Fitting a minibinder to an Rrf2 family regulator

A lone methionine sits on a helix that also carries three arginines, near a glycine-rich loop, in this cyanobacterial Rrf2 family transcriptional regulator. That protein was the target for a 63-residue minibinder. The structures and binding effects described here all came from computational prediction, so they are plausible guesses and not measurements.

Target sequence: MMEISSKIKYTLLALLELTRYYEQEEFLQIEQIAVSQQIPDRYLGQLLMSLRRCGLVCSQRGVKGGYQLSKPPEEITLLEVLTCLEGAATQEYGELGEPLSMENMIIKEVWHEATKAALTVFGSYTLRGLYEKQQARQLLNPMYYI

Starting binder: GLDIKPGETEDQWQERLYPRAMEADRMRDAGEISKEEYDRIWNEEEKKRFAALDKILAEEKKQ

Computed backbone of the complex, before any changes:
Amino acid sequence: MMEISSKIKYTLLALLELTRYYEQEEFLQIEQIAVSQQIPDRYLGQLLMSLRRCGLVCSQRGVKGGYQLSKPPEEITLLEVLTCLEGAATQEYGELGEPLSMENMIIKEVWHEATKAALTVFGSYTLRGLYEKQQARQLLNPMYYI
Amino acid sequence: GLDIKPGETEDQWQERLYPRAMEADRMRDAGEISKEEYDRIWNEEEKKRFAALDKILAEEKKQ
Repeated sequence: MMEISSKIKYTLLALLELTRYYEQEEFLQIEQIAVSQQIPDRYLGQLLMSLRRCGLVCSQRGVKGGYQLSKPPEEITLLEVLTCLEGAATQEYGELGEPLSMENMIIKEVWHEATKAALTVFGSYTLRGLYEKQQARQLLNPMYYI
Repeated sequence: GLDIKPGETEDQWQERLYPRAMEADRMRDAGEISKEEYDRIWNEEEKKRFAALDKILAEEKKQ
């Protein structure tokens, strides 16, 4: 089973918190997000800088400043988030080394196929969809969230 | 460290942690840098920062 990295985990938690407040058009301060989702401050600050660079969040200065999603959460896929965080990481899967044995080519083809399947799954989920799944589970098991 | 310091503004904090990347932002806004070089600088800076953060978090989990 693949392990989710702390970078991906904390990024999704932060984005889900921004999703919660998107319709209210509220900017959330870094401390609000960090406390609500129990994200270490130093990690959250770095994540928000990366997300702003990718165009997934925007920021506003001043007393009521903070962070907000830059577009509707139904338009932001999990794949888009992962692409932002990893940059050009996917090009490493296509890197060619020495002329390959047949065995190495077959193994590389299997890994490529698995990677593409994962990317397809990530592209099928939006921040809105994830948020709604969370809300639906809270309604089915309210004792779990008190 | 990587934490924002008492009395430090967010701009000062970002400049302290990402000076090369923040200069690249200024050069992009001024039209003085290609998109390819801008992306390269940011990707390098972020990889180094997240590698350091992940190491620190992994060490804290061992306790």

Each trial mutated the parent sequence, meaning the best design so far, and was compared with it. Mutations always refer to the binder.

Trial 1 made D11Y and Q14M in the first helix. The starting binder had no reliable pose, so neither old residue had known contacts. The predicted interaction with the target was essentially unaffected. The variant could not be placed confidently either, and the parent stayed.

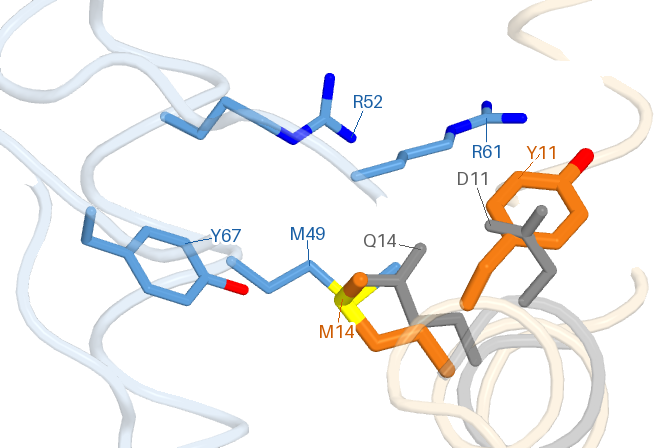
D11Y and Q14M near target Met49, Arg52, Arg61 and Tyr67, with old side chains in gray, new ones in orange and target residues in blue. Throughout, dashed lines are the polar contacts of just the one model drawn; a bond that most other predictions lack is treated as absent in the text.

Trial 2 introduced A52E and L57W in the third helix, again with no known contacts beforehand. As modeled, the pair left binding about where it was. Trp57 hydrogen-bonded to target Ser6 and leaned on Tyr43, while Glu52 found no steady partner. One small patch was apparently not enough, and neither mutation was kept.

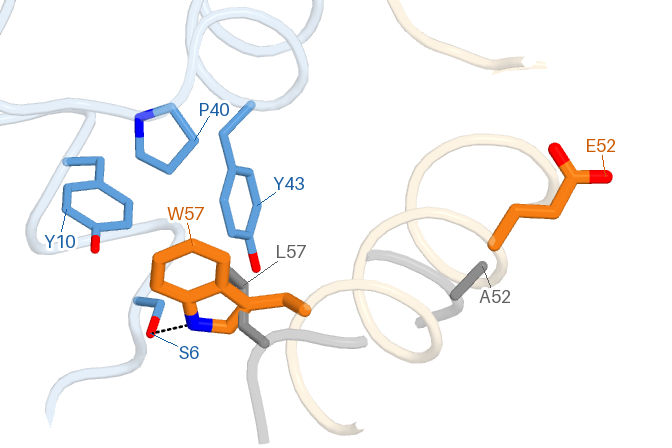
L57W and A52E with target Ser6, Tyr10, Pro40 and Tyr43.

Trial 3 combined E10N in the first helix with D25E in the second, on the same unplaced parent. Predicted affinity went up sharply. Asn10 nestled against target Gln29 and Ile30, hydrogen-bonding to Glu31 and the Ile30 backbone, and Glu25 formed a salt bridge with target Arg52. Removing a negative charge near Glu31 and lengthening the acid facing Arg52 could both have helped. This became the parent sequence.

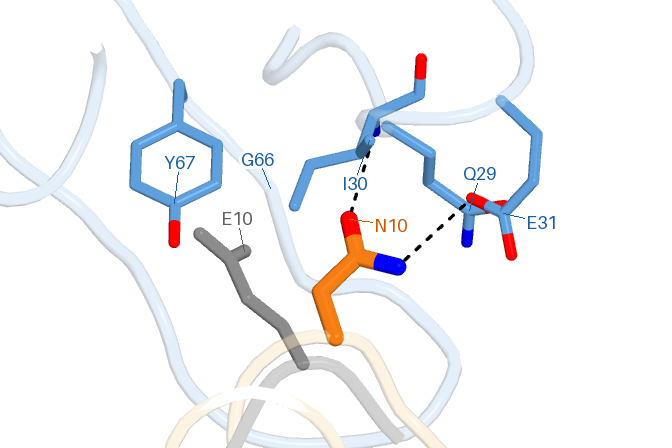
E10N with target Gln29, Ile30, Glu31, Gly66 and Tyr67, the old binder overlaid on the new pose.

Trial 4 tested Q14V and L57W. Gln14 had touched target Met49 and hydrogen-bonded to Tyr67 and the Gly45 backbone, while Leu57 had rested on target Tyr10 and Tyr43. The computed interaction suffered. Valine kept only the Met49 contact, and tryptophan left Tyr43 for Ser6, Tyr10 and Pro40. The lost hydrogen bonds or the looser hold on Tyr43 may have been responsible.

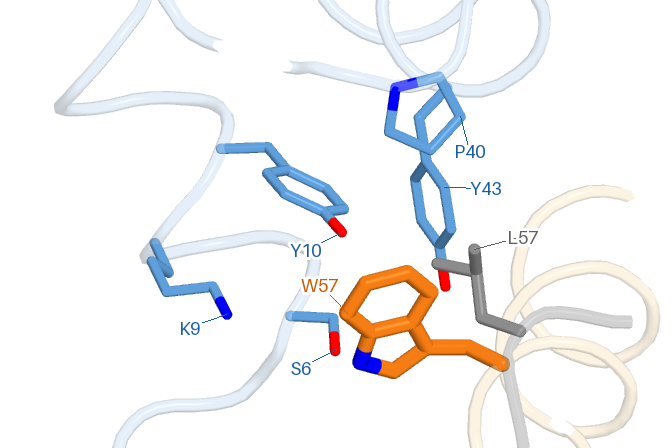
L57W with target Ser6, Tyr10, Pro40 and Tyr43.

Trial 5 made N10E and Q14E, replacing the amides that had met the target around Glu31 and Tyr67, respectively. Modeled binding was severely impaired. The pose shifted, with both glutamates pairing with target Arg52, and binder Thr9 and Asp11 lost their packing on the loop from Arg61 to Val63. The new salt bridges seemed a poor trade for that loop.

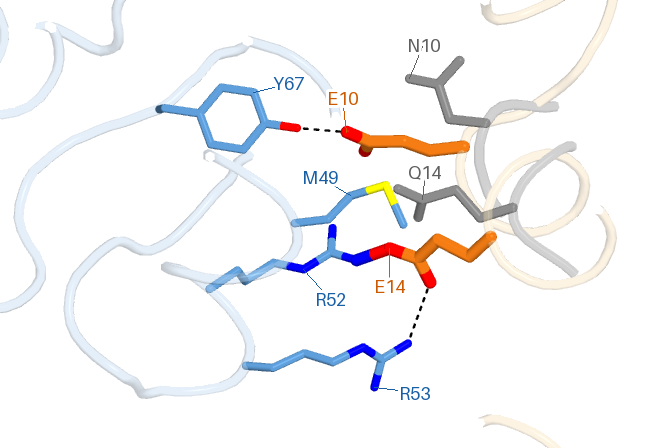
N10E and Q14E with target Met49, Arg52, Arg53 and Tyr67, the old binder overlaid on the new pose.

Trial 6 paired Y18F with L57F. Tyr18 had lain against target Gln46 and Met49 and hydrogen-bonded to the Arg42 backbone, and Leu57 had touched the target's Tyr10 and Tyr43. Predicted affinity went down steeply, and no dependable pose remained. Losing the tyrosine hydroxyl was a plausible cause, as was the bulkier ring at 57.

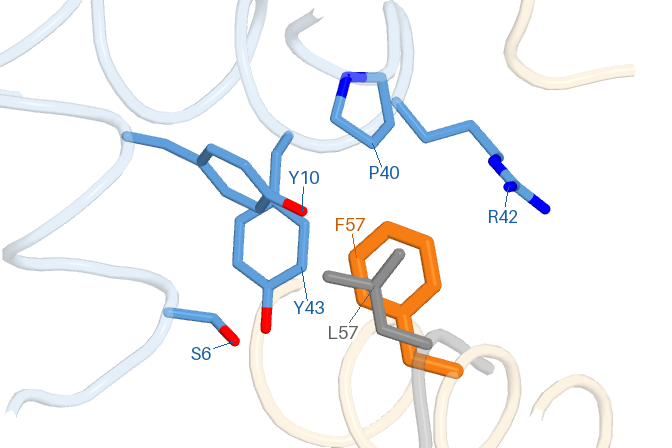
L57F with target Ser6, Tyr10, Pro40, Arg42 and Tyr43.

Trial 7 brought in F50R and D54S. Phe50 had sat among target Lys7, Tyr43, Gln46 and Leu47, and Asp54 had hydrogen-bonded to Tyr43. The predicted interaction hardly changed. Arg50 only grazed Gln46 and Ser54 had no steady partner, but new packing elsewhere on target Met49, Arg52 and Tyr67 may have compensated. The parent stayed.

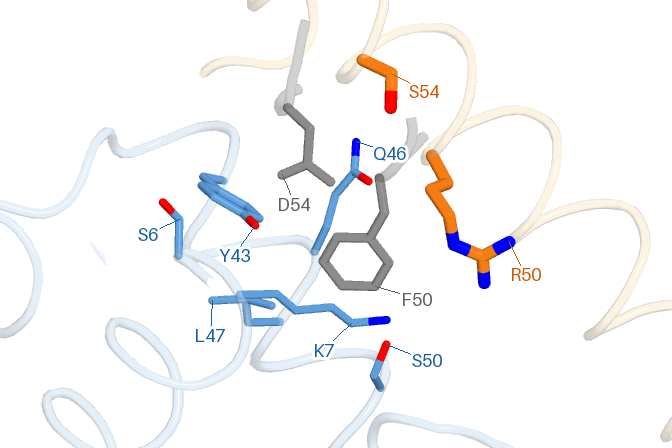
F50R and D54S with target Lys7, Tyr43, Gln46 and Leu47.

Trial 8 made E8D and M22L. Glu8, in a loop, had no lasting contact, and Met22 had pressed against target Met49. In the model, the pair enhanced binding. Asp8 brushed target Glu31 and Leu22 stayed on Met49. Binder Asn10 traded Ile30 and Glu31 for Tyr67 and the Gln60 backbone, while Ile4 took up Ile30. That resettling, or the less floppy leucine, might explain the gain. Both mutations joined the parent sequence.

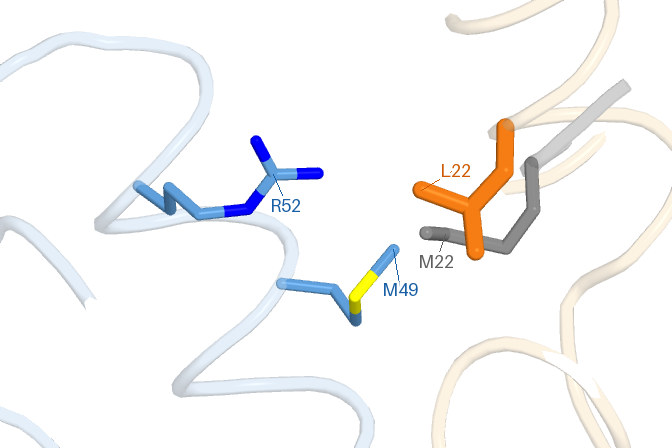
M22L with target Met49 and Arg52.

Trial 9 combined L2Q, Q14E and R49Q. Leu2 had no regular partner, Gln14 had contacted target Met49 and Tyr67, and Arg49 had leaned on target Gln46. Predicted affinity went up. Glu14 kept its contacts and added a salt bridge to Arg52, Gln49 stayed on Gln46, and Gln2 remained free. A more negative binder probably suited this arginine-rich surface. The result also suggested that N10E had been the trouble in trial 5. All three mutations were carried forward.

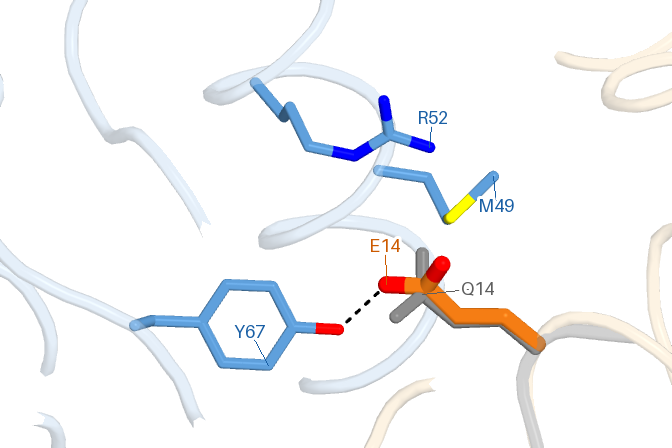
Q14E with target Met49, Arg52 and Tyr67.

Trial 10 tried T9Y and D11T. Thr9 had rested on target Gly62 and Val63, and Asp11 had held Arg61 by a salt bridge and the Gly62 backbone by a hydrogen bond. The modeled interaction suffered badly. Tyr9 made no steady contact, Thr11 merely skimmed the loop, and binder Asn10 lost its bonds to target Gln29 and Gln60. The loop seemed to need small, precisely placed partners.

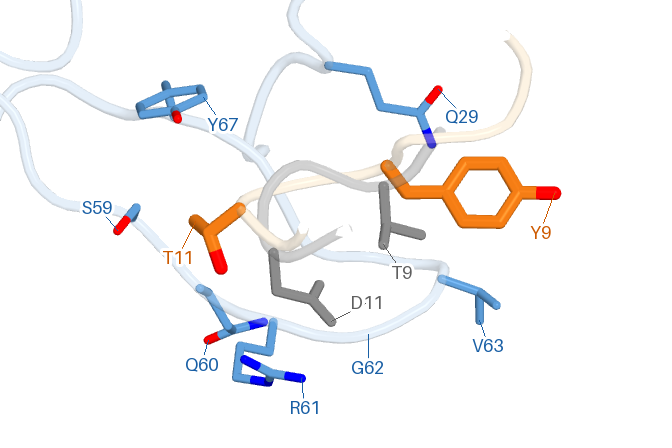
D11T and T9Y with target Gln29, Arg61, Gly62 and Val63.

Trial 11 introduced P6H, L22N and W42D. Pro6 had grazed target Glu31, Leu22 had covered Met49, and Trp42 had spanned Met49 and Arg53. Together they appeared to weaken predicted binding greatly. His6 gained a hydrogen bond to Glu31 and Asp42 a salt bridge to Arg53, but Met49 lost most of its cover from 22 and 42. Polar groups probably could not replace that greasy contact, and two other salt bridges also disappeared.

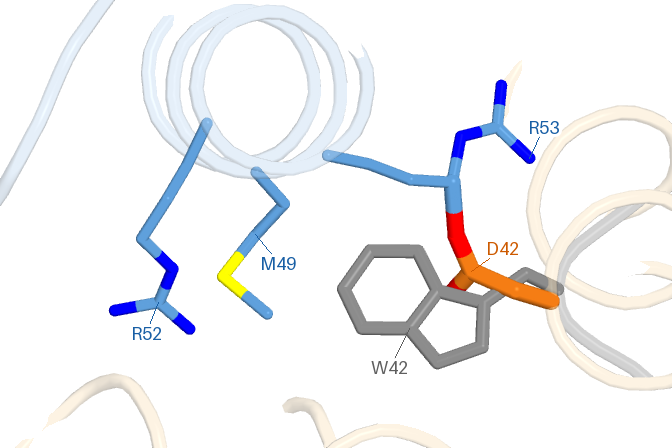
W42D with target Met49, Arg52 and Arg53.

Trial 12 made N10H and L22I. Asn10 had linked target Gln29 and Gln60 while touching Gly66 and Tyr67, and Leu22 had sat on Met49. Predicted affinity fell a long way. His10 kept Gln60 and Tyr67 and added Ser59 and Arg61, but let go of Gln29. Ile22 still touched Met49. The contacts did not clearly explain so large a drop.

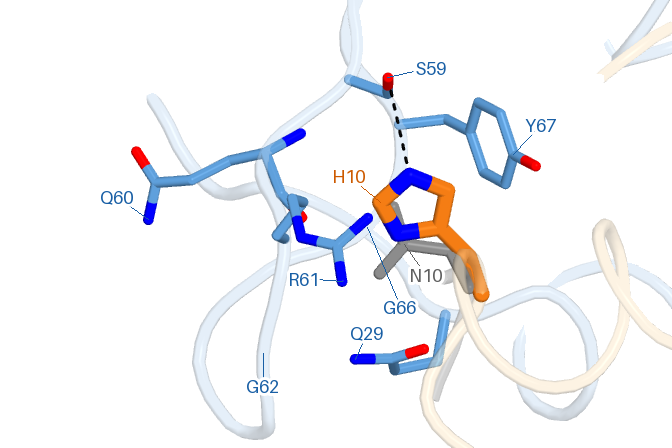
N10H with target Gln29, Ser59, Gln60, Arg61 and Tyr67.

Trial 13 tested E46K and F50M. Glu46 had hydrogen-bonded to target Ser50 and paired with Arg53, and Phe50 had occupied the patch around Tyr43. The computed interaction was much poorer. Lys46 lost both bonds, and Met50 reached only target Gln46. Since trial 7 had tolerated losing Phe50, the charge reversal was the likelier cause, though that parent was different.

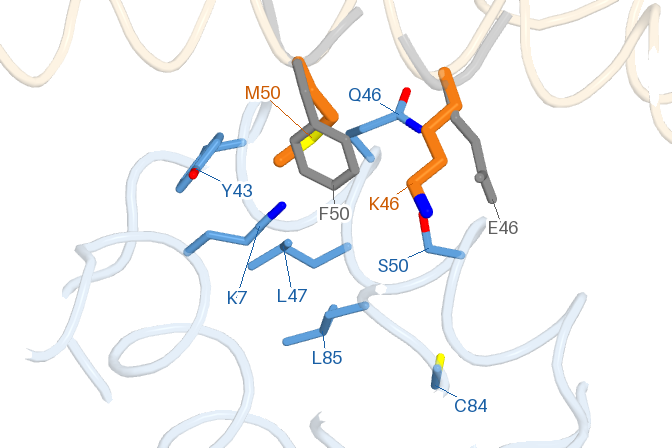
F50M and E46K with target Lys7, Tyr43, Gln46, Leu47 and Ser50.

Trial 14 paired G7F with K47L. Gly7 had bonded to target Glu31 through its backbone, and Lys47 had no steady contact. Modeled binding was heavily impaired. Phe7 kept the bond and added packing on Glu31, and Leu47 stayed free, yet distant binder residues Phe50 and Asp54 lost contacts with target Tyr43. Perhaps the binder's loop needed glycine's flexibility, but the local contacts gave no answer.

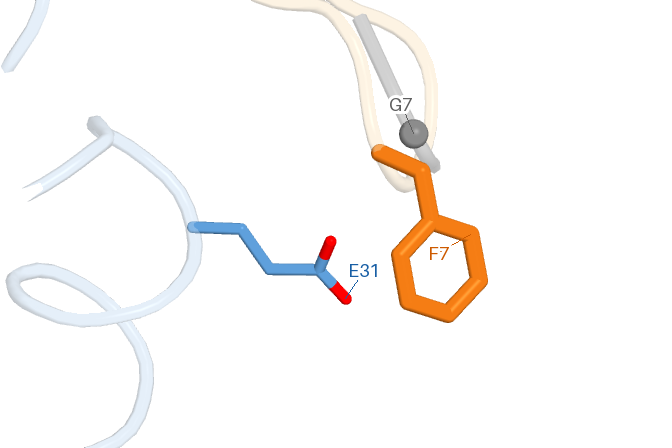
G7F with target Glu31.

Trial 15 made K47Q and L57N, changing the unengaged lysine and the leucine lying on target Tyr43. Predicted affinity dropped markedly. Gln47 found no partner, Asn57 scarcely reached Tyr43, and binder Phe50 and Leu22 slipped off target Tyr43 and Met49, respectively. A polar amide was probably a poor match for the ring's face.

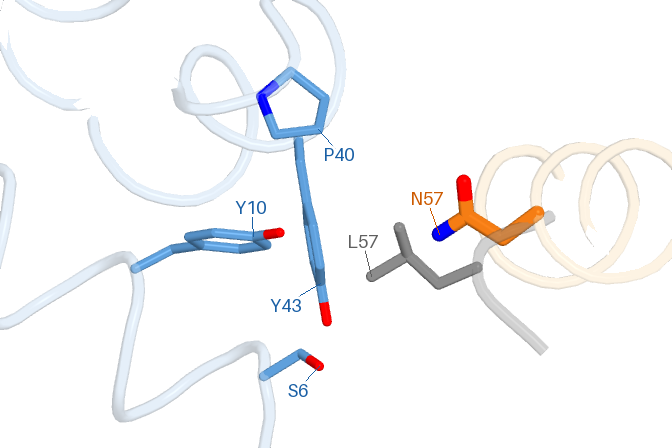
L57N with target Ser6, Tyr10, Pro40 and Tyr43.

Trial 16 combined E46R and K47D. Glu46 had held target Ser50 and Arg53, while Lys47 had no regular contact. The predicted interaction suffered greatly. Asp47 stayed unengaged, and Arg46 put a positive charge beside Arg53, likely turning attraction into repulsion.

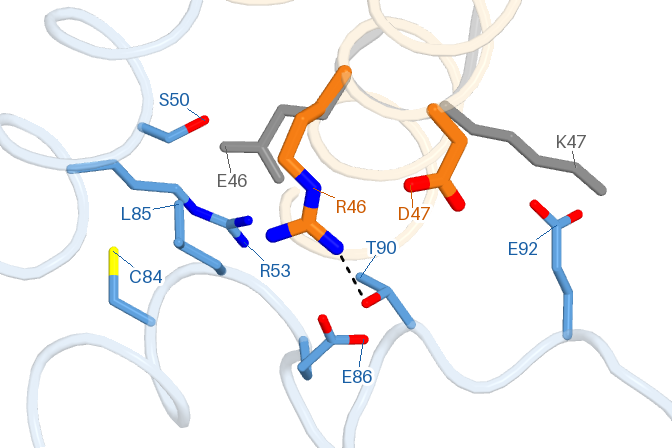
E46R and K47D with target Ser50, Arg53, Leu85 and Glu86.

Trial 17 coupled L22A with E46R, altering partners of target Met49 and Arg53. In the model, binding weakened drastically. Ala22 no longer reached Met49, and Arg46 turned to the target's Leu85 backbone. All three variants with a positive residue at 46 had fared badly, suggesting that the acid mattered, although each carried another mutation.

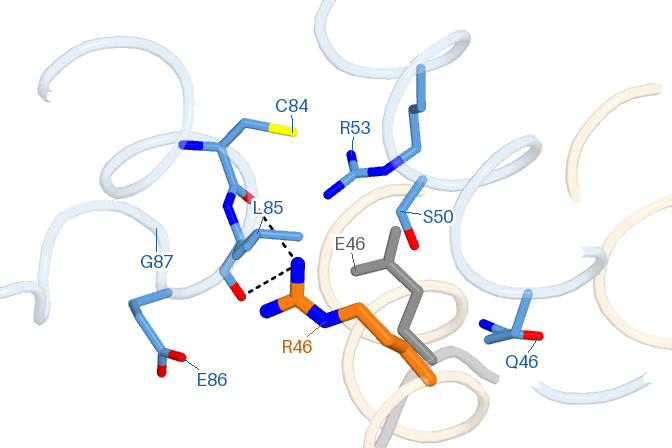
E46R with target Gln46, Ser50, Arg53 and Leu85.

Trial 18 introduced I4N and L57I. Ile4 had tucked against target Ile30, Asp41 and Arg42, and Leu57 against Tyr43. Predicted affinity went far down. Ile57 kept its contact, but Asn4 made none that lasted, pointing to lost hydrophobic packing at 4 as the likelier cause.

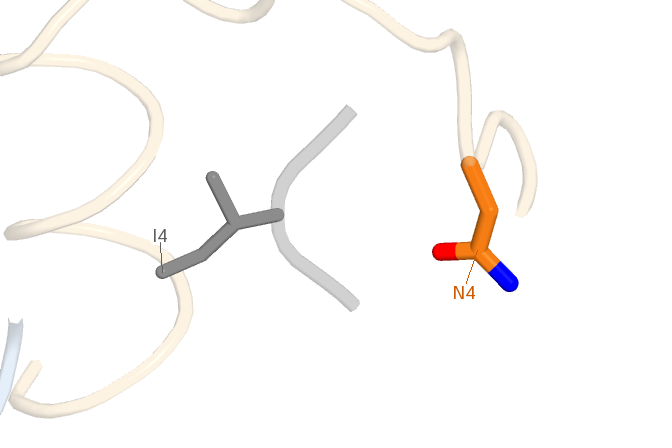
I4N with the old binder overlaid on the new pose and no target residue near enough to draw.

Trial 19 made I4L, G7I and F50H, at positions that had touched the target around Ile30, Glu31 and Tyr43, respectively. The modeled interaction suffered severely. Leu4 just brushed Asp41, Ile7 lost the bond to Glu31, and His50 retained only Gln46. With three footholds weakened together, no single mutation could be blamed.

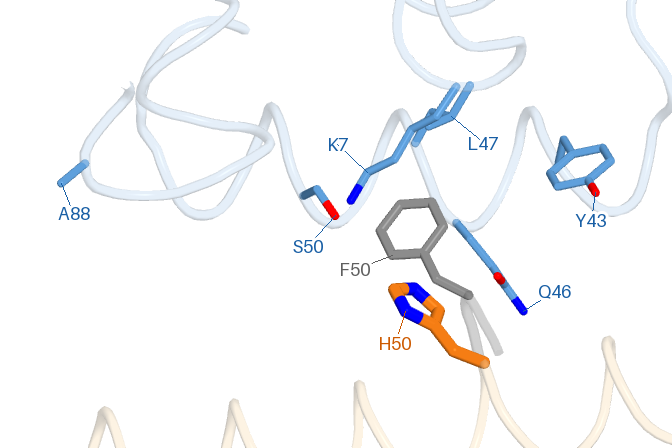
F50H with target Lys7, Tyr43, Gln46 and Leu47.

The best design came from trial 9 and carried L2Q, E8D, E10N, Q14E, M22L, D25E and R49Q. It had a confidently modeled interface and was predicted to bind far better than the start.

Final binder: GQDIKPGDTNDQWEERLYPRALEAERMRDAGEISKEEYDRIWNEEEKKQFAALDKILAEEKKQ

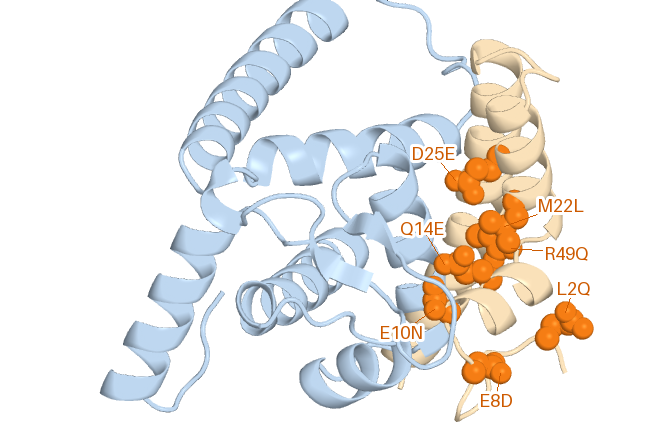
The whole final complex, with the target in pale blue, the binder in pale orange and side chains that differ from the start as orange spheres.

No mutation was tested alone, so the lessons are inferences. The predictions favored a binder that covered target Met49 with the hydrophobic side chains of Tyr18, Leu22 and Trp42 and met the surrounding arginines with acids. Binder Asp11 and Glu15 paired with Arg61, Glu14 and Glu25 with Arg52, and Asp39 and Glu46 with Arg53.

Toward the binder's N-terminus, they favored isoleucine at 4 against target Ile30, glycine at 7, and compact polar Thr9 and Asn10 beside the glycine-rich loop. At the other end, Leu57 suited target Tyr43, with support from Phe50 and Asp54, a pair that proved replaceable once. The changes to avoid, according to the predictions, were a positive charge at 46, glutamate at 10, bulky residues at 7 and 9, and small or polar ones over Met49. New salt bridges did not rescue variants that gave up packing on that methionine or the glycine-rich loop.